Biochemist: The target is a Holliday junction resolvase from the Asgard group: MTLVSGLGIQAERDLVHRFWSEGFAVLRAPASGGGTDLPRPDLIVGSVERQRFFVLEIKTIKRKVLYLQAEQIEGLIEFANRLGFEPVLGVKFKWQGKGFLFLKVPEQLEQVRDSANYKITLAEACRVGQSFGELIGAYRQEKVEDYLKEKE

The starting design is a 65-residue minibinder: MSLEFLKRLYKLIKERLEALKEEAKEKGDSKKYEEMIEWFEELLKEAKAQIKEEEKEEKEEEEKQ

Folding the sequences together gives this model.
């Protein structure tokens, strides 16, 4: 039954629709069987009007700590850098009364002790993470001069 | 609106792919470059497919009017 995995899939679909409703172009990463070792990001979103361009990894978890492999984070960063977009982690901690929290990668992730791996706790995500509206600049639309700094 | 942005995104991805191919030629090609190029090519195919689907839906709506 597909319903076992439906909670994570539905949350991603809801997020895709939110980006669409705000005028973003959204590309969902293709389901690849190509045999590549590099992790693929989940979503690529961009808005010329808002001057916001993100490569997103999306996680929905029931626990209060998300652990992330160094390889996954490094792959996300390189992919985003090659595209020229900002690498972002979107995490939803289920049943905490919170929506998605968005974190700049890697600087807003925590380092696992004695490891190259990363983590993010619910507490830290709440402390430094952005809401969807903050991520897309909805609360700071009046700062037009930042959006006028486009190269053409 | 969504279609216009998707077309601009397609152009951007294409520009980045061409730059990546040029860098691969200069650096003496490696497996990592080949894998990244494949990813960008798959992204272009996905974007092109979404553009075609969006254009088809717009045309079908026009025909109903």
């Amino acid at each position: 039954m597909t319903l076992v995995s439906g909670l994570g899939i539905q949350a991603e679909r809801d997020l895709v629709h939110r980006f669409w409703s705000e005028g973003f172009a959204v590309l969902r990463a293709p389901a690849s069987g190509g045999g590549t070792d590099l992790p693929r990001p989940d979503l690529i979103v961009g808005s010329v009007e808002r001057q916001r361009f993100f490569v997103l990894e999306i996680k929905t978890i029931k626990r209060k700590v998300l652990y992330l492999q160094a390889e996954q984070i490094e792959g996300l960063i390189e992919f985003a850098n090659r595209l020229g977009f900002e690498p972002v982690l979107g995490v939803k901690f289920k049943w905490q009364g919170k929506g998605f929290l968005f974190l700049k990668v890697p600087e807003q992730l925590e380092q696992v002790r004695d490891s190259a791996n990363y983590k993010i706790t619910l507490a830290e995500a709440c402390r430094v993470g952005q809401s969807f509206g903050e991520l897309i600049g909805a609360y700071r639309q009046e700062k037009v001069e930042d959006y006028l700094k486009e190269k053409e | 609106m969504s279609l216009e942005f998707l077309k601009r995104l397609y152009k951007l991805i294409k520009e980045r792919l061409e730059a990546l191919k040029e860098e691969a030629k200069e650096k003496g090609d490696s497996k990592k470059y080949e894998e990244m190029i494949e990813w960008f090519e798959e992204l272009l195919k996905e974007a092109k497919a979404q553009i075609k689907e969006e254009e088809k839906e717009e045309k079908e709506e026009e025909e109903k009017q």

How does it sit?

Structural biologist: Two helices lie against the target. Their nonpolar side chains cover its strand residues A25, L27 and I44, helix residues F79 and L83, and loop residues L38, P41 and F85, while binder glutamates pair with R40 and R82. Every structure and outcome here is computed, not measured.

Biochemist: Binder L12, in the first helix, rests on target F85. After L12K, is binding more or less avid?

Structural biologist: Less avid, the prediction suggests. No reliable pose emerges, perhaps because a charged lysine suits that aromatic surface poorly.

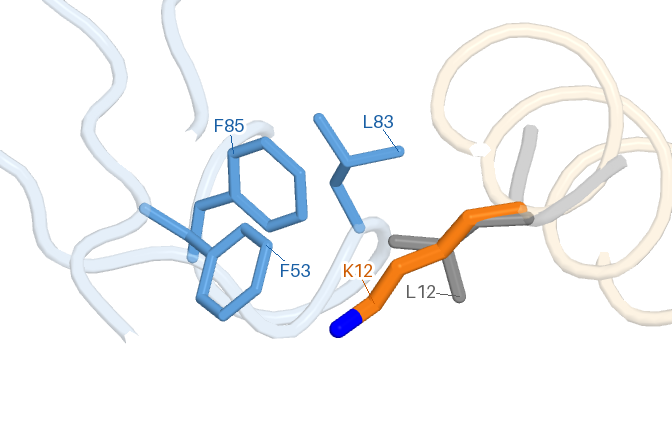
L12K near target F53, L83 and F85, with the old side chain gray, the new one orange and target residues blue. Here and below, any dashes link polar atoms that lie close in one sampled model; the description keeps to bonds found in a majority of the models.

Biochemist: L43, in the second helix, touches target L27, I44 and F79. Characterise the effect of L43G.

Structural biologist: Unfavourable: predicted binding suffers, and the placement becomes uncertain. Glycine probably leaves a gap over this hydrophobic patch and makes the helix floppier.

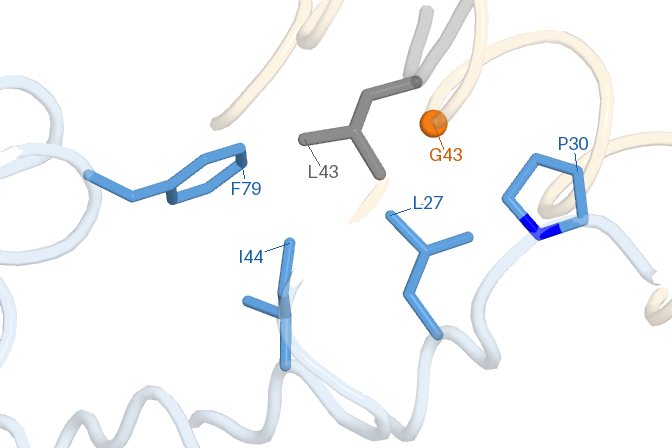
L43G with target L27, P30, I44 and F79.

Biochemist: One turn earlier, W39 lies against target L38, R40, P41 and F79. Does W39F favour binding or disfavour it?

Structural biologist: Favours it, as modelled, so this becomes the best design so far. F39 keeps R40, P41 and F79 and trades L38 for A29, while binder E35 gains a hydrogen bond to the L38 backbone. The smaller ring may let the helix settle closer to that loop.

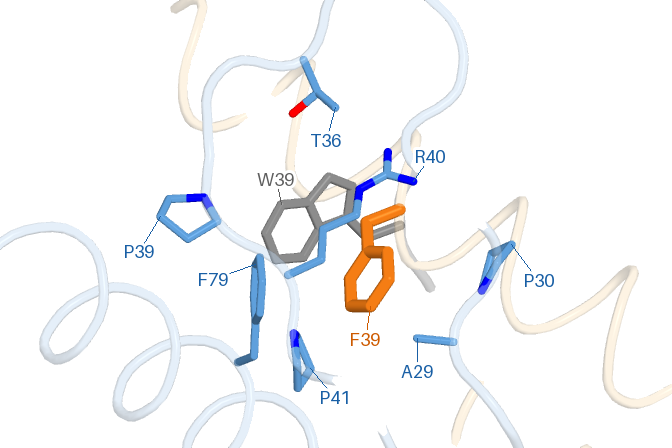
W39F among target A29, R40, P41 and F79.

Biochemist: Binder L20 touches target R82, and M36 touches L38, E78 and F79. With L20H and M36W, would the complex be more or less stable?

Structural biologist: Less stable, by prediction, with no convincing arrangement. Tryptophan might crowd the site, or histidine might cover the arginine's aliphatic stem poorly; either could be responsible.

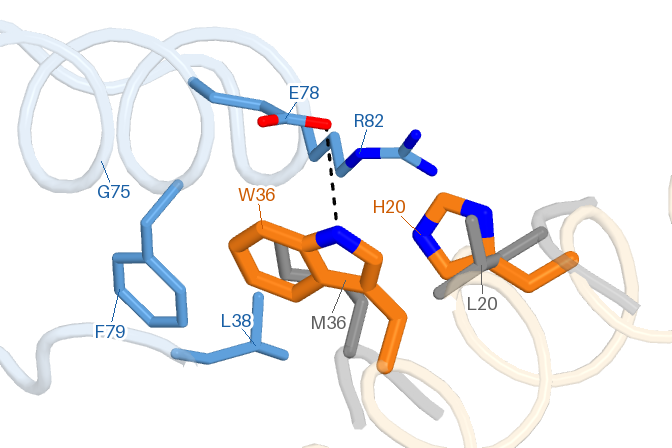
M36W and L20H near target L38, E78, F79 and R82.

Biochemist: The next candidate combines L20I, beside R82, with K32L, replacing a second-helix lysine salt-bridged to target E78. Would you expect a looser hold?

Structural biologist: Yes, the modelled hold loosens. I20 still meets R82 and L32 reaches L38, but the salt bridge disappears, as does E35's bond to the L38 backbone. Those polar losses are plausible causes, though neither change is isolated.

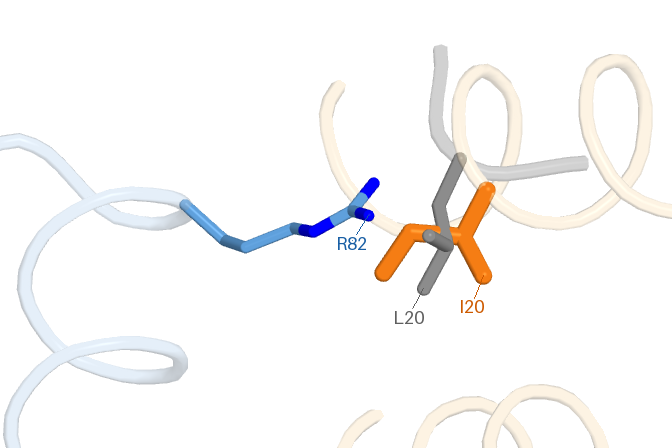
L20I beside target R82.

Biochemist: Binder E35 touches target T36 and hydrogen-bonds to the backbone of D37 and L38, while F40 contacts R82. Assess whether E35S with F40N damages binding.

Structural biologist: It does; predicted binding suffers badly, and no dependable pose remains. Serine may be too short to reach the loop, and asparagine gives up a broad nonpolar face.

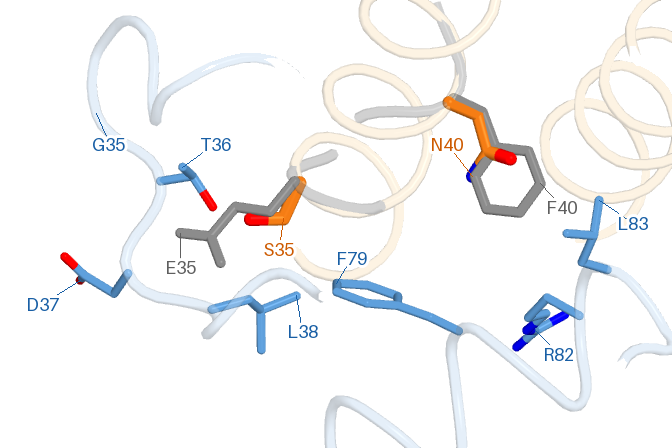
E35S and F40N, overlaid on the earlier design's pose, near target T36, D37, L38 and R82.

Biochemist: E23, in the first helix, pairs with target R82, and L43 sits on L27 and I44. After E23R and L43F, is binding more or less avid?

Structural biologist: Much less avid, the modelling suggests, and the binder cannot be placed with confidence. Arginine would face another positive charge, and phenylalanine may overfill the space leucine occupies. Their contributions can't be separated.

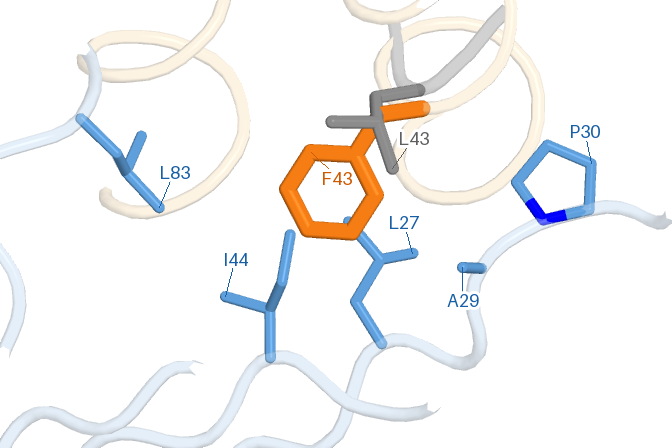
L43F, overlaid on the earlier design's pose, near target L27, A29, I44 and L83.

Biochemist: R8, in the first helix, grazes target V48, and K32 has its salt bridge to E78. What is the effect of R8F with K32H?

Structural biologist: Favourable: predicted binding improves, and both changes join W39F in the best design so far. H32 hydrogen-bonds to E78, while F8 makes no lasting contact. A polar partner seems to suit E78, but the gain can't be assigned to either change.

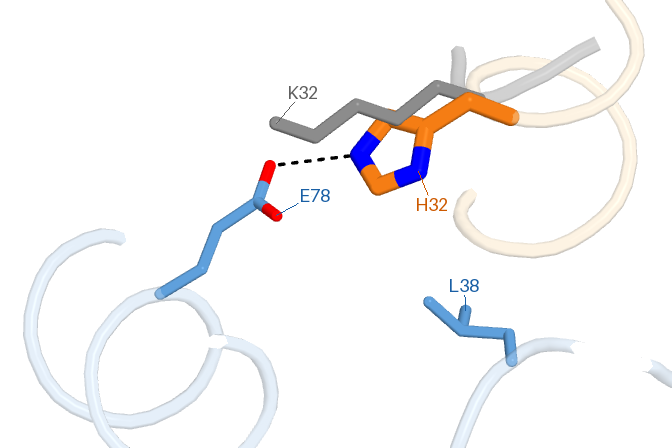
K32H with target L38 and E78.

Biochemist: L20 still leans on target R82, and K31, in the second helix, pairs with D37. Do L20K and K31Y favour binding or disfavour it?

Structural biologist: They strongly disfavour it in the prediction, which offers no trustworthy pose. Lysine would bring positive charge alongside R82, and tyrosine cannot keep the salt bridge; both may contribute.

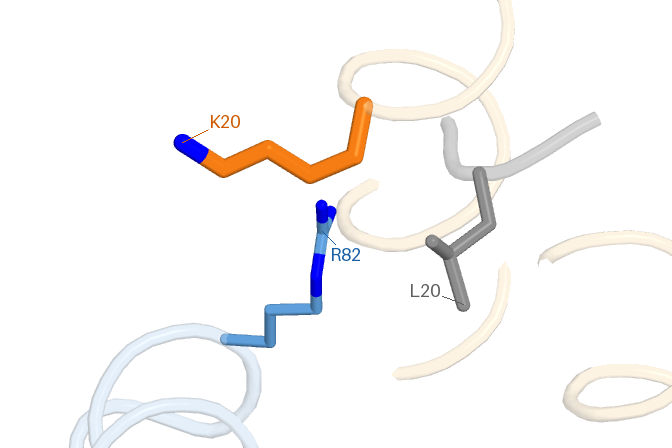
L20K, overlaid on the earlier design's pose, beside target R82.

Biochemist: S2, at the start of the first helix, only brushes target A25. Would S2W make the complex more or less stable?

Structural biologist: Far less stable, as computed. Yet W2 lies against F24 and A25 and hydrogen-bonds to the F24 backbone. These contacts don't explain the decline, and they show that touching more of the target is no guarantee.

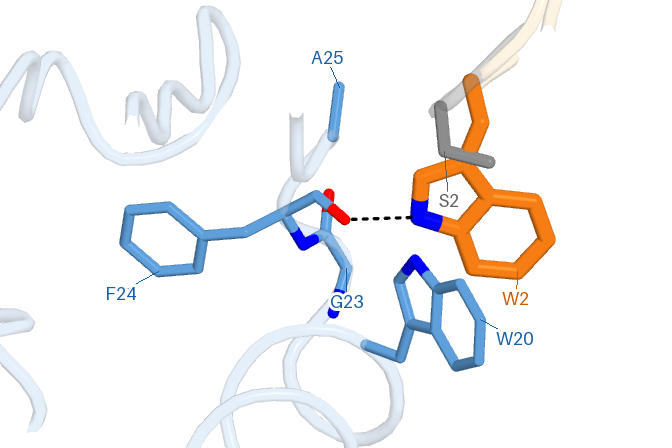
S2W near target W20, G23, F24 and A25.

Biochemist: Take S2A at that same spot, with E23D at the salt bridge to R82. Would you expect the hold to loosen?

Structural biologist: Yes, it is predicted to loosen. A2 loses touch with the target, and D23 keeps the bridge. H32 gains packing against E78, but binder R16 loses a hydrogen bond to the R82 backbone. The shorter acid may shift the helix, though S2A could also matter.

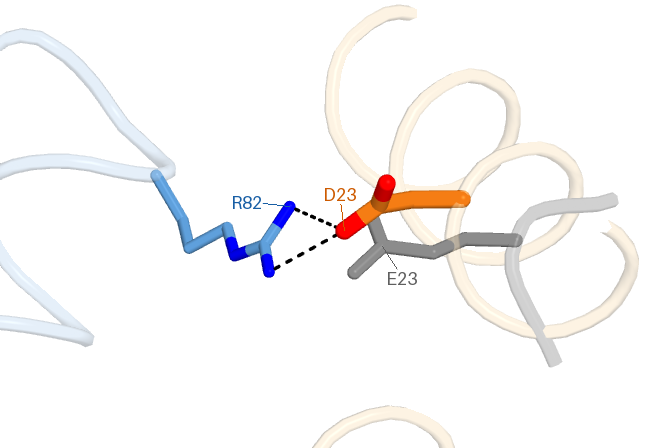
E23D beside target R82.

Biochemist: F5, in the first helix, contacts target A25, G46, V48, F53 and F85. Binder E53, in the second, has no regular partner. Do F5S and E53K together damage binding?

Structural biologist: They don't; predicted binding improves greatly, and both enter the best design so far. S5 hydrogen-bonds to the V48 backbone, while K53 stays clear. Binder F8 now reaches target V48 and F53, and L9 also meets F53, although the L9–I44, L12–L83 and K31–D37 contacts go. Removing the bulky ring may let the helix reseat, but a contribution from E53K can't be excluded.

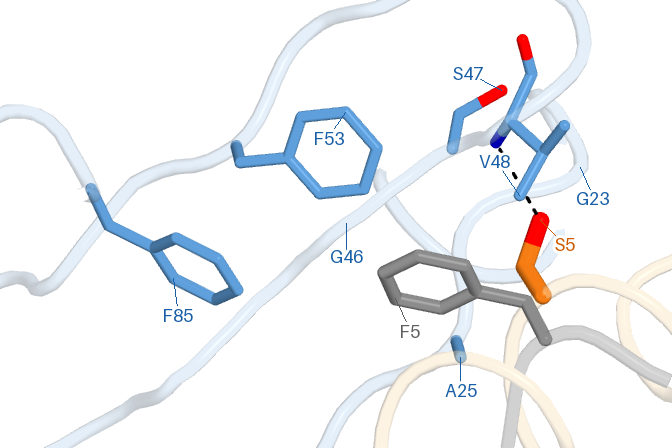
F5S near target A25, G46, V48, F53 and F85.

Biochemist: I13, in the first helix, lightly touches target L27 and L83, and K31 now just skims G35 and D37. After I13D and K31R, is binding more or less avid?

Structural biologist: Far less avid, by prediction, with no settled pose. I suspect the cost of putting aspartate's charge beside leucines, since K31R is chemically conservative, but that is an inference.

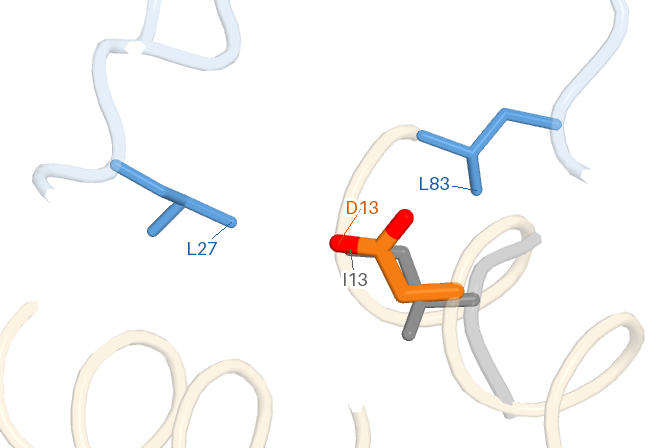
I13D, overlaid on the earlier design's pose, near target L27 and L83.

Biochemist: K59, late in the second helix, makes no sustained target contact. Characterise the effect of K59A.

Structural biologist: Neutral: predicted binding is essentially unaltered. Alanine is also out of reach, which probably explains it. The change isn't kept.

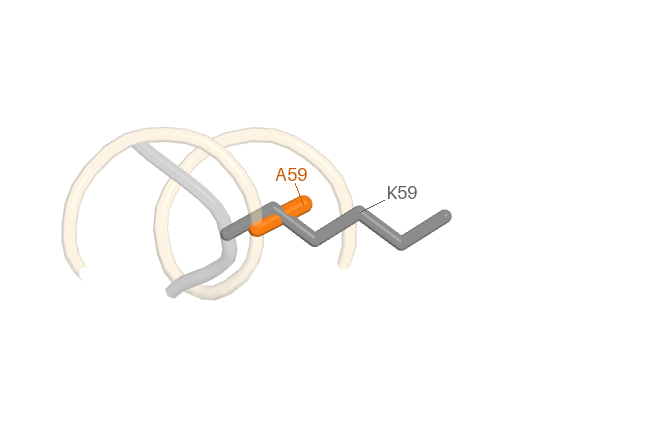
K59A, with no target residue close enough to draw.

Biochemist: I13 is at the fringe of target L27 and L83, and A47, in the second helix, sits on L27. Do I13V and A47Q favour binding or disfavour it?

Structural biologist: Disfavour it, as modelled. V13 retains only a glancing contact with L83, Q47 still meets L27, and L43 regains contact with L27. Glutamine may be too large and polar there, or valine too short; the contacts don't settle it.

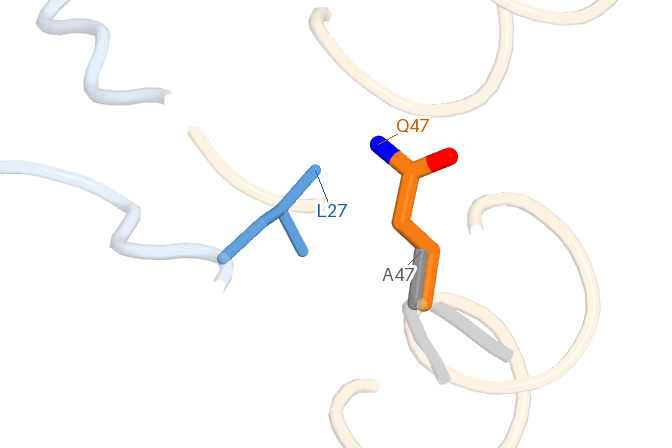
A47Q beside target L27.

Biochemist: E60, near the binder's end, has no consistent partner on the target. With E60K, would the complex be more or less stable?

Structural biologist: About equally stable in the prediction, so E60 stays. The lysine finds no partner either, and charge this far from the interface seems to matter little.

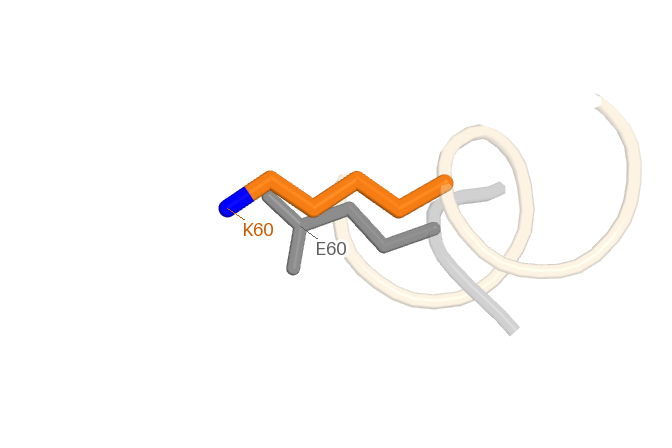
E60K, with no target residue near enough to show.

Biochemist: Binder M1 skims target G23, and M36 contacts L38, E78, F79 and R82. Would you expect M1S with M36L to loosen the hold?

Structural biologist: No, the predicted hold is about the same, and neither is adopted. S1 brushes G23 and E49; L36 keeps only L38 and E78. Binder S2 gains a hydrogen bond to the G23 backbone, H32 meets L38 and F40 meets R82, while L9 leaves L27. Gains and losses may cancel.

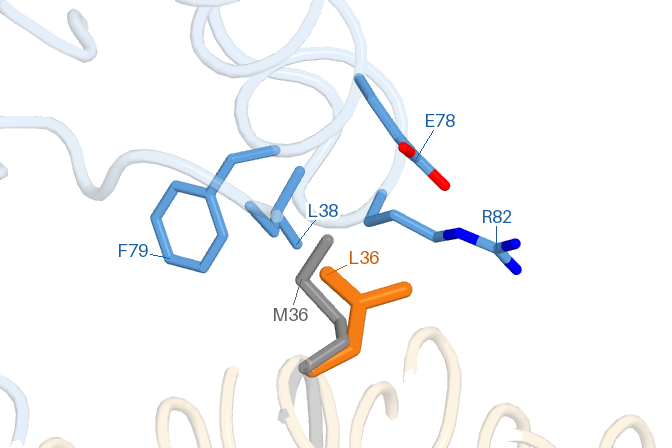
M36L among target L38, E78, F79 and R82.

Biochemist: E35 hydrogen-bonds to target T36 and the backbone of D37 and L38, despite D37's like charge. F40 rests on F79 and L83. Assess whether E35R with F40I damages binding.

Structural biologist: It does; computed binding suffers. R35 forms a salt bridge with D37 and still touches L38, but the hydrogen bonds vanish, and I40 loses touch with the target. Binder M1 picks up target W20 and A25, and L9 picks up G46. Apparently these gains can't repay what the two positions give up.

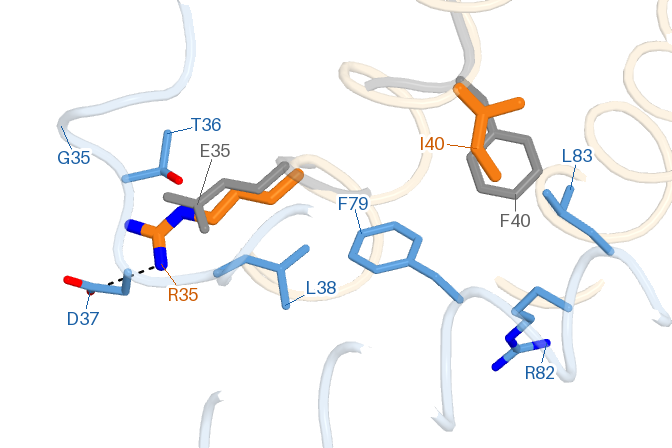
E35R and F40I near target T36, D37, L38, F79 and L83.

Biochemist: Which design is best overall?

Structural biologist: The one carrying F5S, R8F, K32H, W39F and E53K, which has a confidently modelled interface and is predicted to bind far better than the start: MSLESLKFLYKLIKERLEALKEEAKEKGDSKHYEEMIEFFEELLKEAKAQIKKEEKEEKEEEEKQ

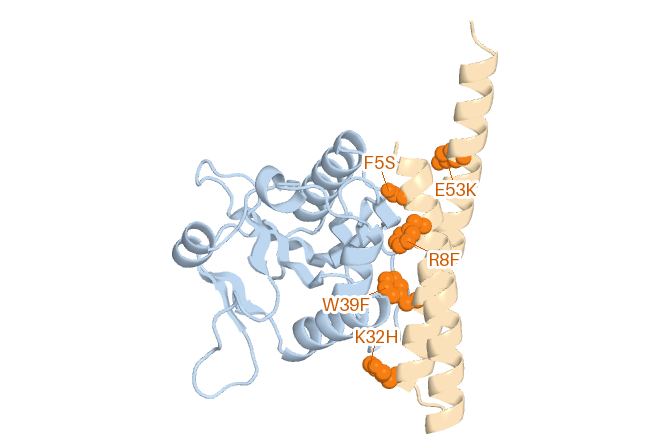
The final complex, with the target pale blue, the binder pale orange and side chains that differ from the start as orange spheres.

Biochemist: So what does this target want from a binder?

Structural biologist: The predictions favour a closely fitted nonpolar centre. On the binder's first helix, that means L6 on target A25, F8 on V48 and F53, L9 and L12 on F85, and L20 on R82. On the second, it means methionine or perhaps leucine at 36, phenylalanines at 39 and 40 against F79, L43 on I44 and a small A47 on L27.

Around that centre they favour well-placed polar groups: S5 at the V48 backbone, E23 at R82, H32 at E78, E35 along the T36–L38 loop, E42 at R40 and Q50 at the V26 backbone. Positions 59 and 60 appear tolerant.

They argue against lysine at 12, glycine at 43, and tryptophan at 2 or 39. Less certainly, because these changes came in pairs, they discourage charge at 13, positive residues facing R82, large rings at 5, 36 or 43, and giving up E35 and F40.